# Shaping a minibinder for a heme NO-binding protein

The target is a heme NO-binding domain-containing protein from Enhygromyxa salina.

Target sequence: MAGMVLGRYFKLVVTQLLDASAGLDQLAARVESLDDAGEYDWAEFTAAVRLAAATVTELDLVSIGKRIVAASKPEFERWGFDSAEAVLTDLDTPFGAAIIDPPEHDRMTTAKYEPGYAVLRAGAVHPPALVEGYLRGVVEMYGGSVNDLACHKVHMDGQPFHLIELRWWTPSRVTRRLSSSPRVRRVA

Starting minibinder: GKPVEFDKDNKAILNVLLRGVTREVHITRAVDGIYKVEILDENGEQISTVMVMVRPGTILTEAEMRQNIQKSYDDQQEDKAKKNQ

Co-folded model of the target and the binder:
């Protein structure tokens, strides 16, 4: 099962990585040629991410991950993911929205969720510092703070994964809800 | 083999040979198939944490759990060595 990814997401992720790397002119030209509505091989996307991320520091990967989810926030909200809790309870849905039938072991999923604590699973095709950036970004863009994040390499059936323990805090939801307009909550 | 027996708080204790040193480990079952493993020194102080993942529904024997912990610990030590280069 090969899987596909939408061109707009391919472009979003790889362009951010290319802005922090050098000497990847062929990949940059490929990314520029992609159509936002086009469907591209998942394997091409993950290879592009691996190549572009190889020259990027872990600190920069975290920053890039935060920018990617911040850019994705309007789309998350159209799908009904308007809080860190909503996203972290069901990571696969918002993060899989632009991906079509990827290999199961490549998905990013929620293995355990409790208020303020989650265990997230990410396939090893995702650079762990980039996933850290995604998770920190989700918490921060909805007004929270990460208390602790620990990434653990694991294997299941010979496949490598990262398990991420995440502890976070958010301001009172009651105060936020009372000050919000009762207007439209978009679902993408 | 003898299955790992978890108490009412989803905890178990084993001794595991880790890179030539037998260490007491405290295992917490986070959910079916995912275990958090706290590794202790000779004074009972936590020196590191690893995780173990298996298919949901798998019943691990003590030997299998030790093997999984050893692999996770070895991976962690290898990663630390790479970062110190």
């Amino acid at each position: 099962m090969a899987g596909m990814v939408l061109g707009r997401y391919f472009k979003l992720v790889v362009t951010q990585l290319l802005d922090a790397s050098a000497g990847l002119d062929q990949l940059a030209a490929r990314v520029e040629s992609l159509d936002d509505a086009g469907e591209y091989d998942w394997a091409e996307f993950t290879a592009a991410v691996r190549l572009a991320a190889a020259t990027v520091t872990e600190l920069d990967l975290v920053s890039i991950g935060k920018r990617i989810v911040a850019a994705s926030k309007p789309e998350f909200e159209r799908w009904g993911f308007d809080s860190a809790e909503a996203v972290l309870t069901d990571l696969d849905t918002p993060f899989g929205a632009a991906i079509i039938d990827p290999p199961e072991h490549d998905r990013m999923t929620t293995a355990k969720y409790e208020p303020g604590y989650a265990v997230l699973r990410a396939g090893a095709v995702h650079p762990p510092a980039l996933v850290e950036g995604y998770l920190r970004g989700v918490v921060e863009m909805y007004g929270g703070s990460v208390n602790d994040l620990a990434c653990h390499k694991v294997h299941m059936d010979g496949q490598p994964f990262h398990l991420i323990e995440l502890r976070w805090w958010t301001p009172s939801r009651v105060t936020r809800r009372l000050s919000s307009s009762p207007r439209v909550r978009r679902v993408a | 083999g003898k299955p790992v027996e978890f108490d009412k708080d989803n905890k178990a204790i084993l001794n595991v040979l880790l890179r030539g040193v037998t260490r007491e480990v405290h295992i917490t079952r986070a959910v079916d198939g995912i275990y958090k493993v706290e590794i202790l020194d000779e004074n009972g102080e936590q020196i590191s944490t690893v995780m173990v993942m298996v298919r949901p529904g798998t019943i691990l024997t003590e030997a299998e759990m030790r093997q999984n912990i050893q692999k996770s610990y070895d991976d962690q030590q290898e990663d630390k060595a790479k970062k110190n280069q």

All structures and effects described here are computed predictions, and real binding may differ.

## The binder's strands and neighboring loop

The variant A30L+K36S+M53W is expected to be a much weaker binder than its parent, the starting design. On the binder's second strand, L30 keeps the backbone hydrogen bond that alanine makes to target K112. On the fourth, W53 lies against the same target residues as the methionine: R121, V154, M156, F161 and L163. The clearest loss is on the third strand, where K36 forms a salt bridge with target E165 and the short serine hardly reaches it. A new salt bridge between binder K83 and target E58 does not make up the difference. Losing the lysine plausibly hurts, though the bulky tryptophan could too.

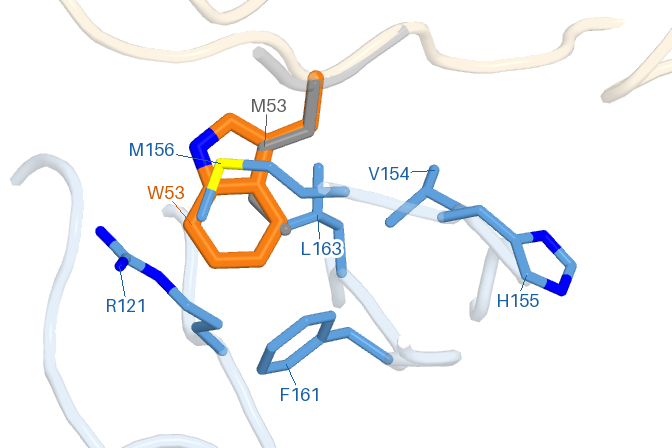
M53W beside target R121, V154, M156, F161 and L163, with the old side chain in gray, the new one in orange and target residues in blue. The close-ups each come from a single predicted structure, whose polar contacts are dashed; some don't hold up in repeat predictions, and the text doesn't count them.

R55L, in a binder loop, also gives a much weaker predicted binder. The arginine rests against target D157 and forms a salt bridge with it. Leucine still touches D157 and adds contact with target M156, but it offers the carboxylate neither a charge nor a hydrogen bond. The extra nonpolar contact seems a poor trade for a polar partner.

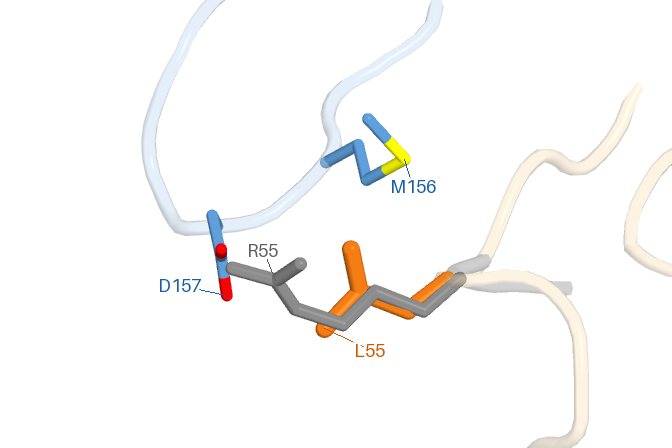
R55L with target M156 and D157.

With I34V+M51Q+S72D, the design is expected to bind far more weakly. In the parent, strand residues I34 and M51 both lean on target L163, M51 also meets target H152, and S72 on the helix grazes target K153. The variant has no reliable placement on the target, so its contacts cannot be read. Shortening one hydrophobic side chain and making another polar may undo the packing around L163, but no single edit can be blamed.

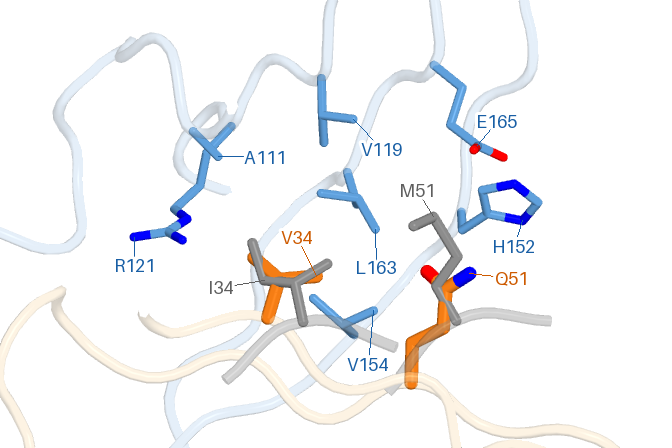
M51Q and I34V near target V119, H152, V154, L163 and E165.

## The helix and the polar contacts

R66K, on the binder's helix, leaves predicted binding about where it was. Neither side chain makes a lasting contact with the target, and the swap keeps the positive charge. The salt bridge from binder K83 to target E58 appears again without evident benefit, and the parent stays as it is.

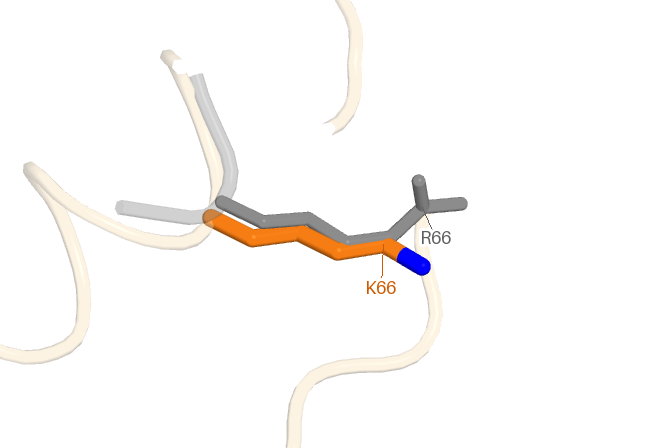
R66K, with no target residue close enough to show.

The loop edit R55N is expected to bind about as well as the parent. Asparagine replaces the salt bridge to target D157 with a hydrogen bond and also touches target M156. Since leucine reaches M156 too and fares badly, the likely requirement is a polar partner for D157, with a full charge being optional. The bridge from binder K83 to target E58 is present here as well. R55 is retained.

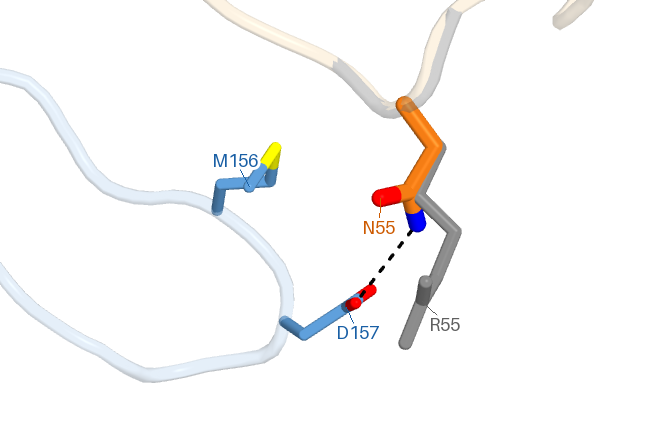
R55N alongside target M156 and D157.

Reversing a charge on the third strand with K36E yields a weaker binder in the prediction. The lysine's salt bridge to target E165 gives way to two negative charges near each other, and binder T49 loses its contact with target H152. The lysine does sit close to the positive R167 of the target, but pairing with E165 apparently outweighs that cost.

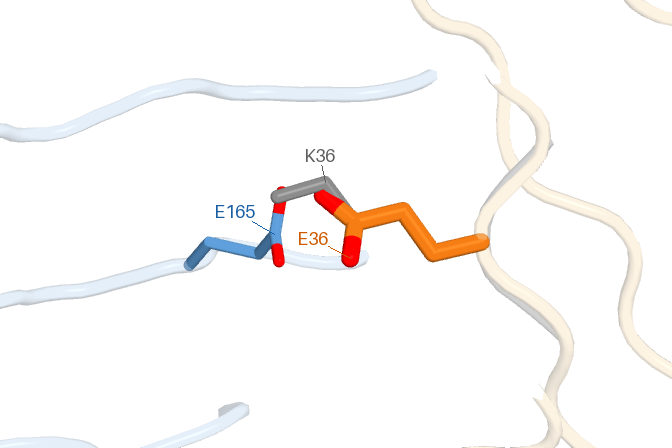
K36E and target E165.

## Side chains facing target L163 and K112

I34F is expected to be a far weaker binder. The parent's isoleucine, on the third strand, sits against target L163, whereas the phenylalanine variant cannot be placed on the target with confidence. Both residues are hydrophobic, so shape is the likelier issue: a large, rigid ring may not fit where a compact branched chain does.

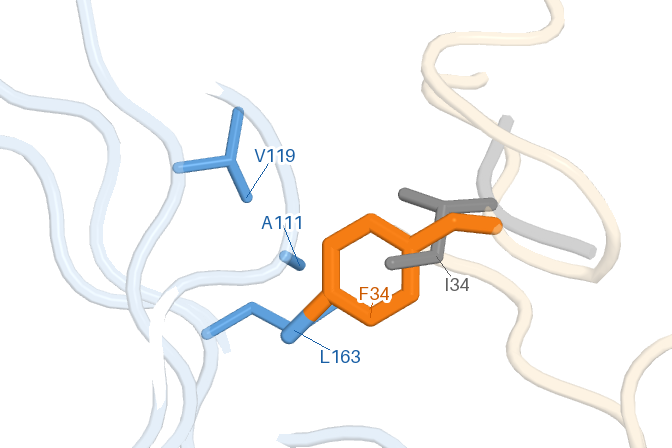
I34F near target A111, V119 and L163.

Predicted binding also falls sharply for M51R+S72D+D79M. In the parent, M51 lies against target H152 and L163, while helix residues S72 and D79 only brush target K153. No dependable bound arrangement emerges for the variant. Putting a charge against a leucine is a reasonable suspect, but both variants that make position 51 polar also carry S72D, so the effects cannot be separated.

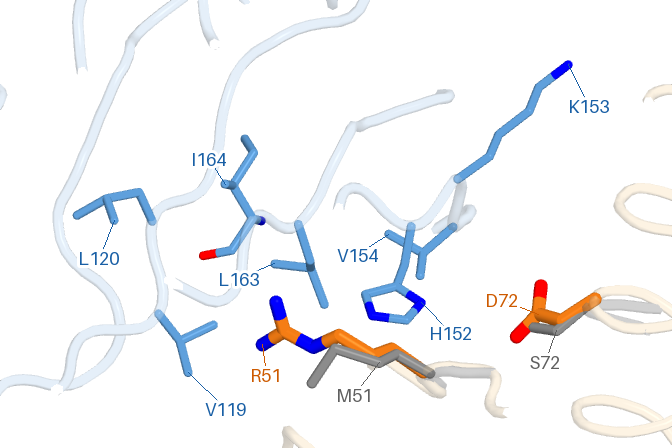
M51R and S72D, with the variant laid onto the parent's pose, near target H152, K153, V154 and L163.

On the second strand, V31Y produces what is expected to be a much weaker binder. Valine nestles against target K112, and with tyrosine in its place the complex becomes too uncertain to interpret. As at binder position 34, there may be too little room for an aromatic ring.

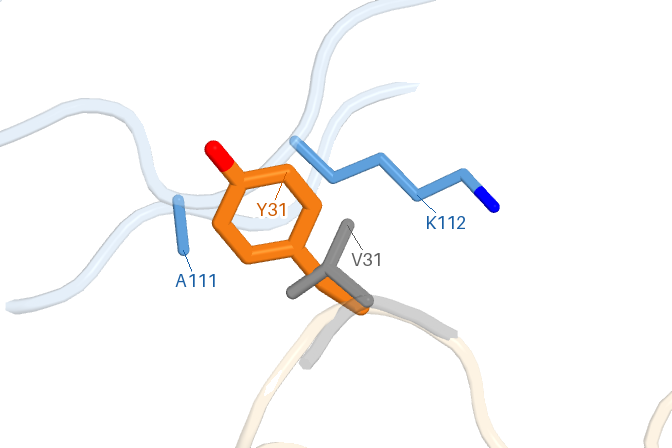
V31Y beside target A111 and K112.

## The helix and the fourth strand

K82A, near the end of the helix, makes no appreciable difference to expected binding. Neither lysine nor alanine holds a contact with the target, which fits that result. Binder K83 once more pairs with target E58, and the edit is not carried forward.

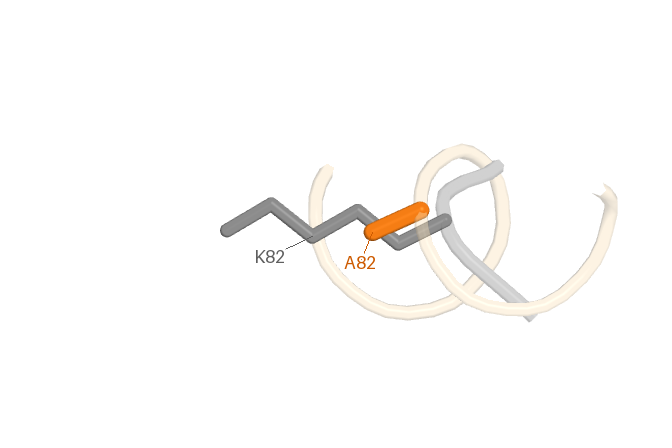
K82A, with no target residue near enough to draw.

V50L+K71R+S72V comes out as a weaker predicted binder. Position 50, on the fourth strand, only skims target H152 with either side chain. More changes on the helix: K71 rests on target H155 but R71 has no stable partner, and V72 loses serine's faint touch on target K153. The hydrogen bond from binder D75 to target H155 also disappears, as does the contact of binder T49 with target H152. Together the edits seem to loosen the hold along this target strand.

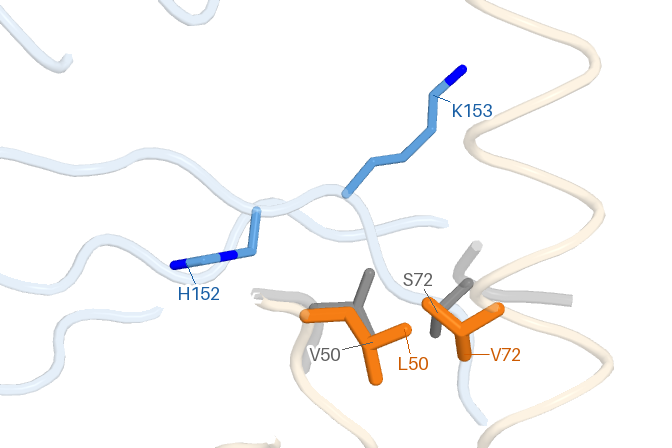
V50L and S72V with target H152 and K153.

T49Q, also on the fourth strand, is expected to bind much more weakly. Glutamine keeps threonine's contact with target H152 and even adds a hydrogen bond to target E165, so the contacts do not explain the drop. Threonine's general preference for strands might matter, but that is conjecture.

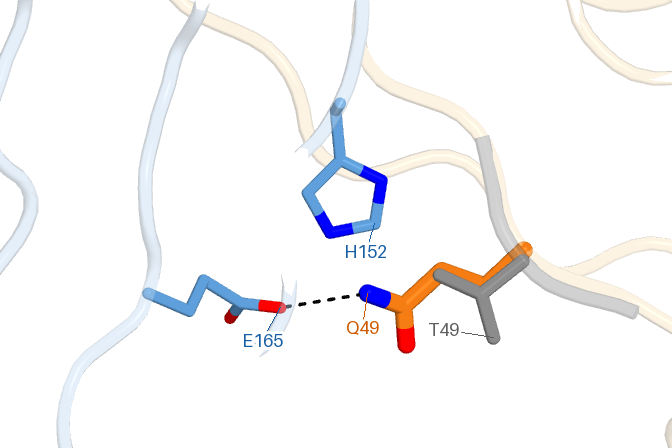
T49Q with target H152 and E165.

## Along the second strand

A30I is expected to be a much stronger binder, and it becomes the parent. Alanine offers target K112 only a backbone hydrogen bond. Isoleucine keeps that bond and adds packing against K112, whose long hydrocarbon stem can make a good nonpolar partner. Branching close to the backbone also suits a strand. The earlier leucine at this position shows no such packing, which hints that shape matters, although it came with other edits.

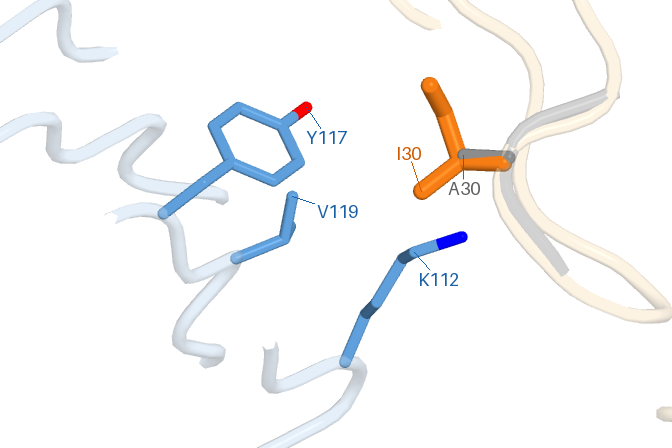
A30I near target K112, Y117 and V119.

Made on this new parent, H26N is predicted to be neither a stronger nor a weaker binder. It lies on the same strand as I30, but neither histidine nor asparagine engages the target consistently. H26 stays.

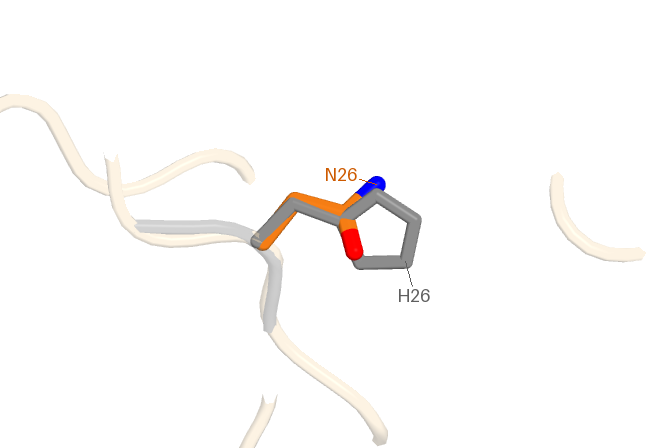
H26N, with no target residue in drawing range.

## The patch around target V154 and F161

The variant M51I+M53F+K83E is expected to be a far weaker binder. On the fourth strand, I51 keeps target H152 and L163 and adds V154. F53 holds on to target V154, M156 and F161 but loses R121 and L163. On the helix, E83 gives up lysine's marginal contact with target E58.

Other shifts look helpful: binder I30 reaches target V119, binder D79 meets target K153, and binder K36 is no longer close to target R167. They do not rescue the variant. One reading is that flexible methionine at 53 covers the patch better than a ring does, though the other edits may share the blame.

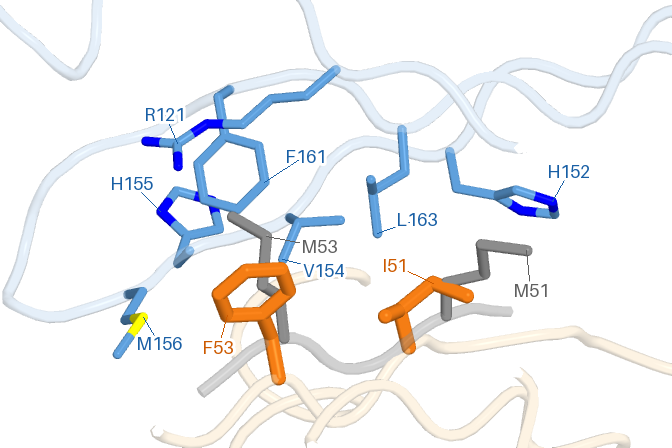
M53F and M51I among target R121, H152, V154, M156, F161 and L163.

Predicted binding weakens with V52E+M53V+K83L. The short V53 likewise keeps target V154, M156 and F161 while falling short of R121 and L163. Its strand neighbor E52 loses valine's slight touch on target V154, and L83 loses lysine's on target E58. Reduced reach at 53 again may contribute, but it is not isolated, and the earlier tryptophan variant does poorly even with the whole patch covered.

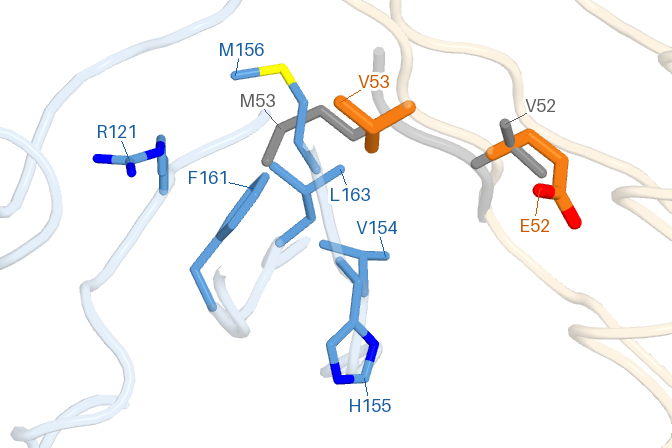
M53V and V52E by target R121, V154, M156, F161 and L163.

## Around target K153 and K112

L17E+Q46L+D75E is expected to be a stronger binder, and all three edits pass into the parent. Position 17 on the first strand and position 46 in a loop have no persistent target contact before or after. On the helix, the hydrogen bond from D75 to target H155 is replaced by E75 lying against target K153, and binder D79 now settles against that lysine too. A longer acidic side chain near a positive residue makes chemical sense, but the other two edits could be helping indirectly.

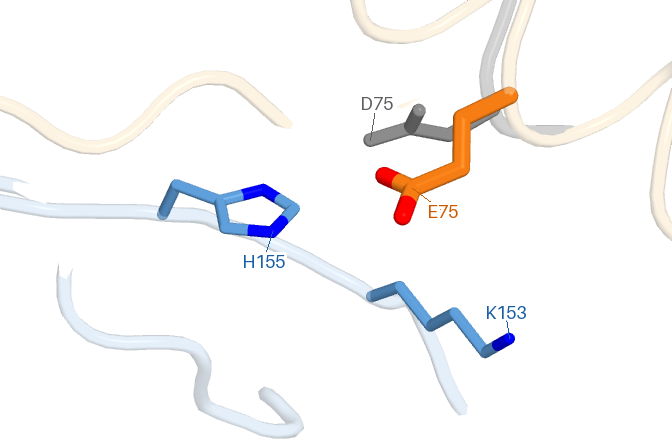
D75E with target K153 and H155.

I30D, back on the second strand, makes a much weaker predicted binder. Aspartate still touches target K112, forms a salt bridge with it and gains a hydrogen bond to target Y117, but the backbone hydrogen bond to K112 is gone. Elsewhere, binder K71 gains contact with target H155 while binder T49 leaves target H152. The new polar contacts seem unable to replace a backbone bond supported by a nonpolar side chain, and I30 is kept.

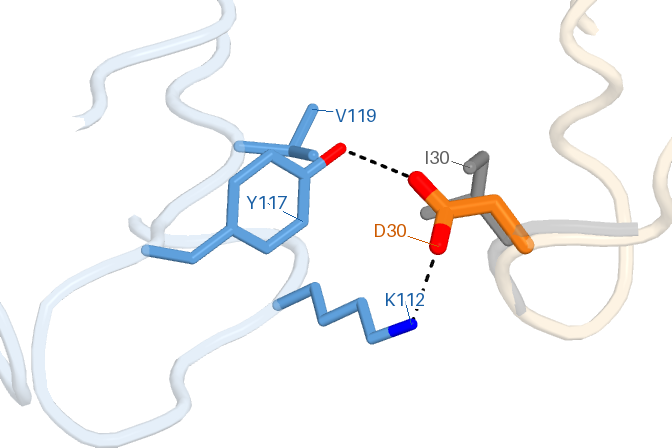
I30D beside target K112, Y117 and V119.

## The whole interface

The best design carries L17E+A30I+Q46L+D75E. It is expected to be a much stronger binder than the starting design, and its interface is predicted with confidence.

Final sequence: GKPVEFDKDNKAILNVELRGVTREVHITRIVDGIYKVEILDENGELISTVMVMVRPGTILTEAEMRQNIQKSYDEQQEDKAKKNQ

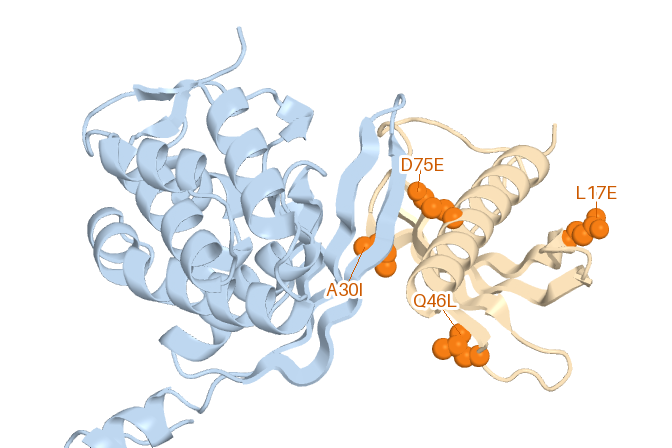
The final complex, with the target in pale blue, the binder in pale orange and side chains that differ from the start as orange spheres.

The predictions favor a binder whose strands lay well-fitted nonpolar side chains on the target's strands. Isoleucine at binder position 30 has the clearest support, combining a backbone hydrogen bond with packing on target K112. Compact, branched V31 and I34 suit target K112 and L163 respectively, and threonine at 49 is preferred to glutamine against target H152. Flexible methionines at 51 and 53 cover the surface around target L163, V154 and F161, though the evidence for them comes only from combined edits.

Around that center, the predictions favor complementary polar groups: lysine at binder position 36 for target E165, and arginine or asparagine at 55 for target D157. In the final helix, acidic E75 and D79 rest against target K153, with D79 forming a salt bridge. Binder K83 pairs with target E58, although that bridge also appears in variants that gain nothing.

The changes to avoid on the binder are aromatic rings at 31 and 34, acids at 30 and 36, leucine at 55 and, less certainly, polar residues at 51. An added hydrogen bond or salt bridge is not enough by itself to improve predicted binding to this target. The largest expected gain comes from adding snug packing while keeping the backbone bond already there.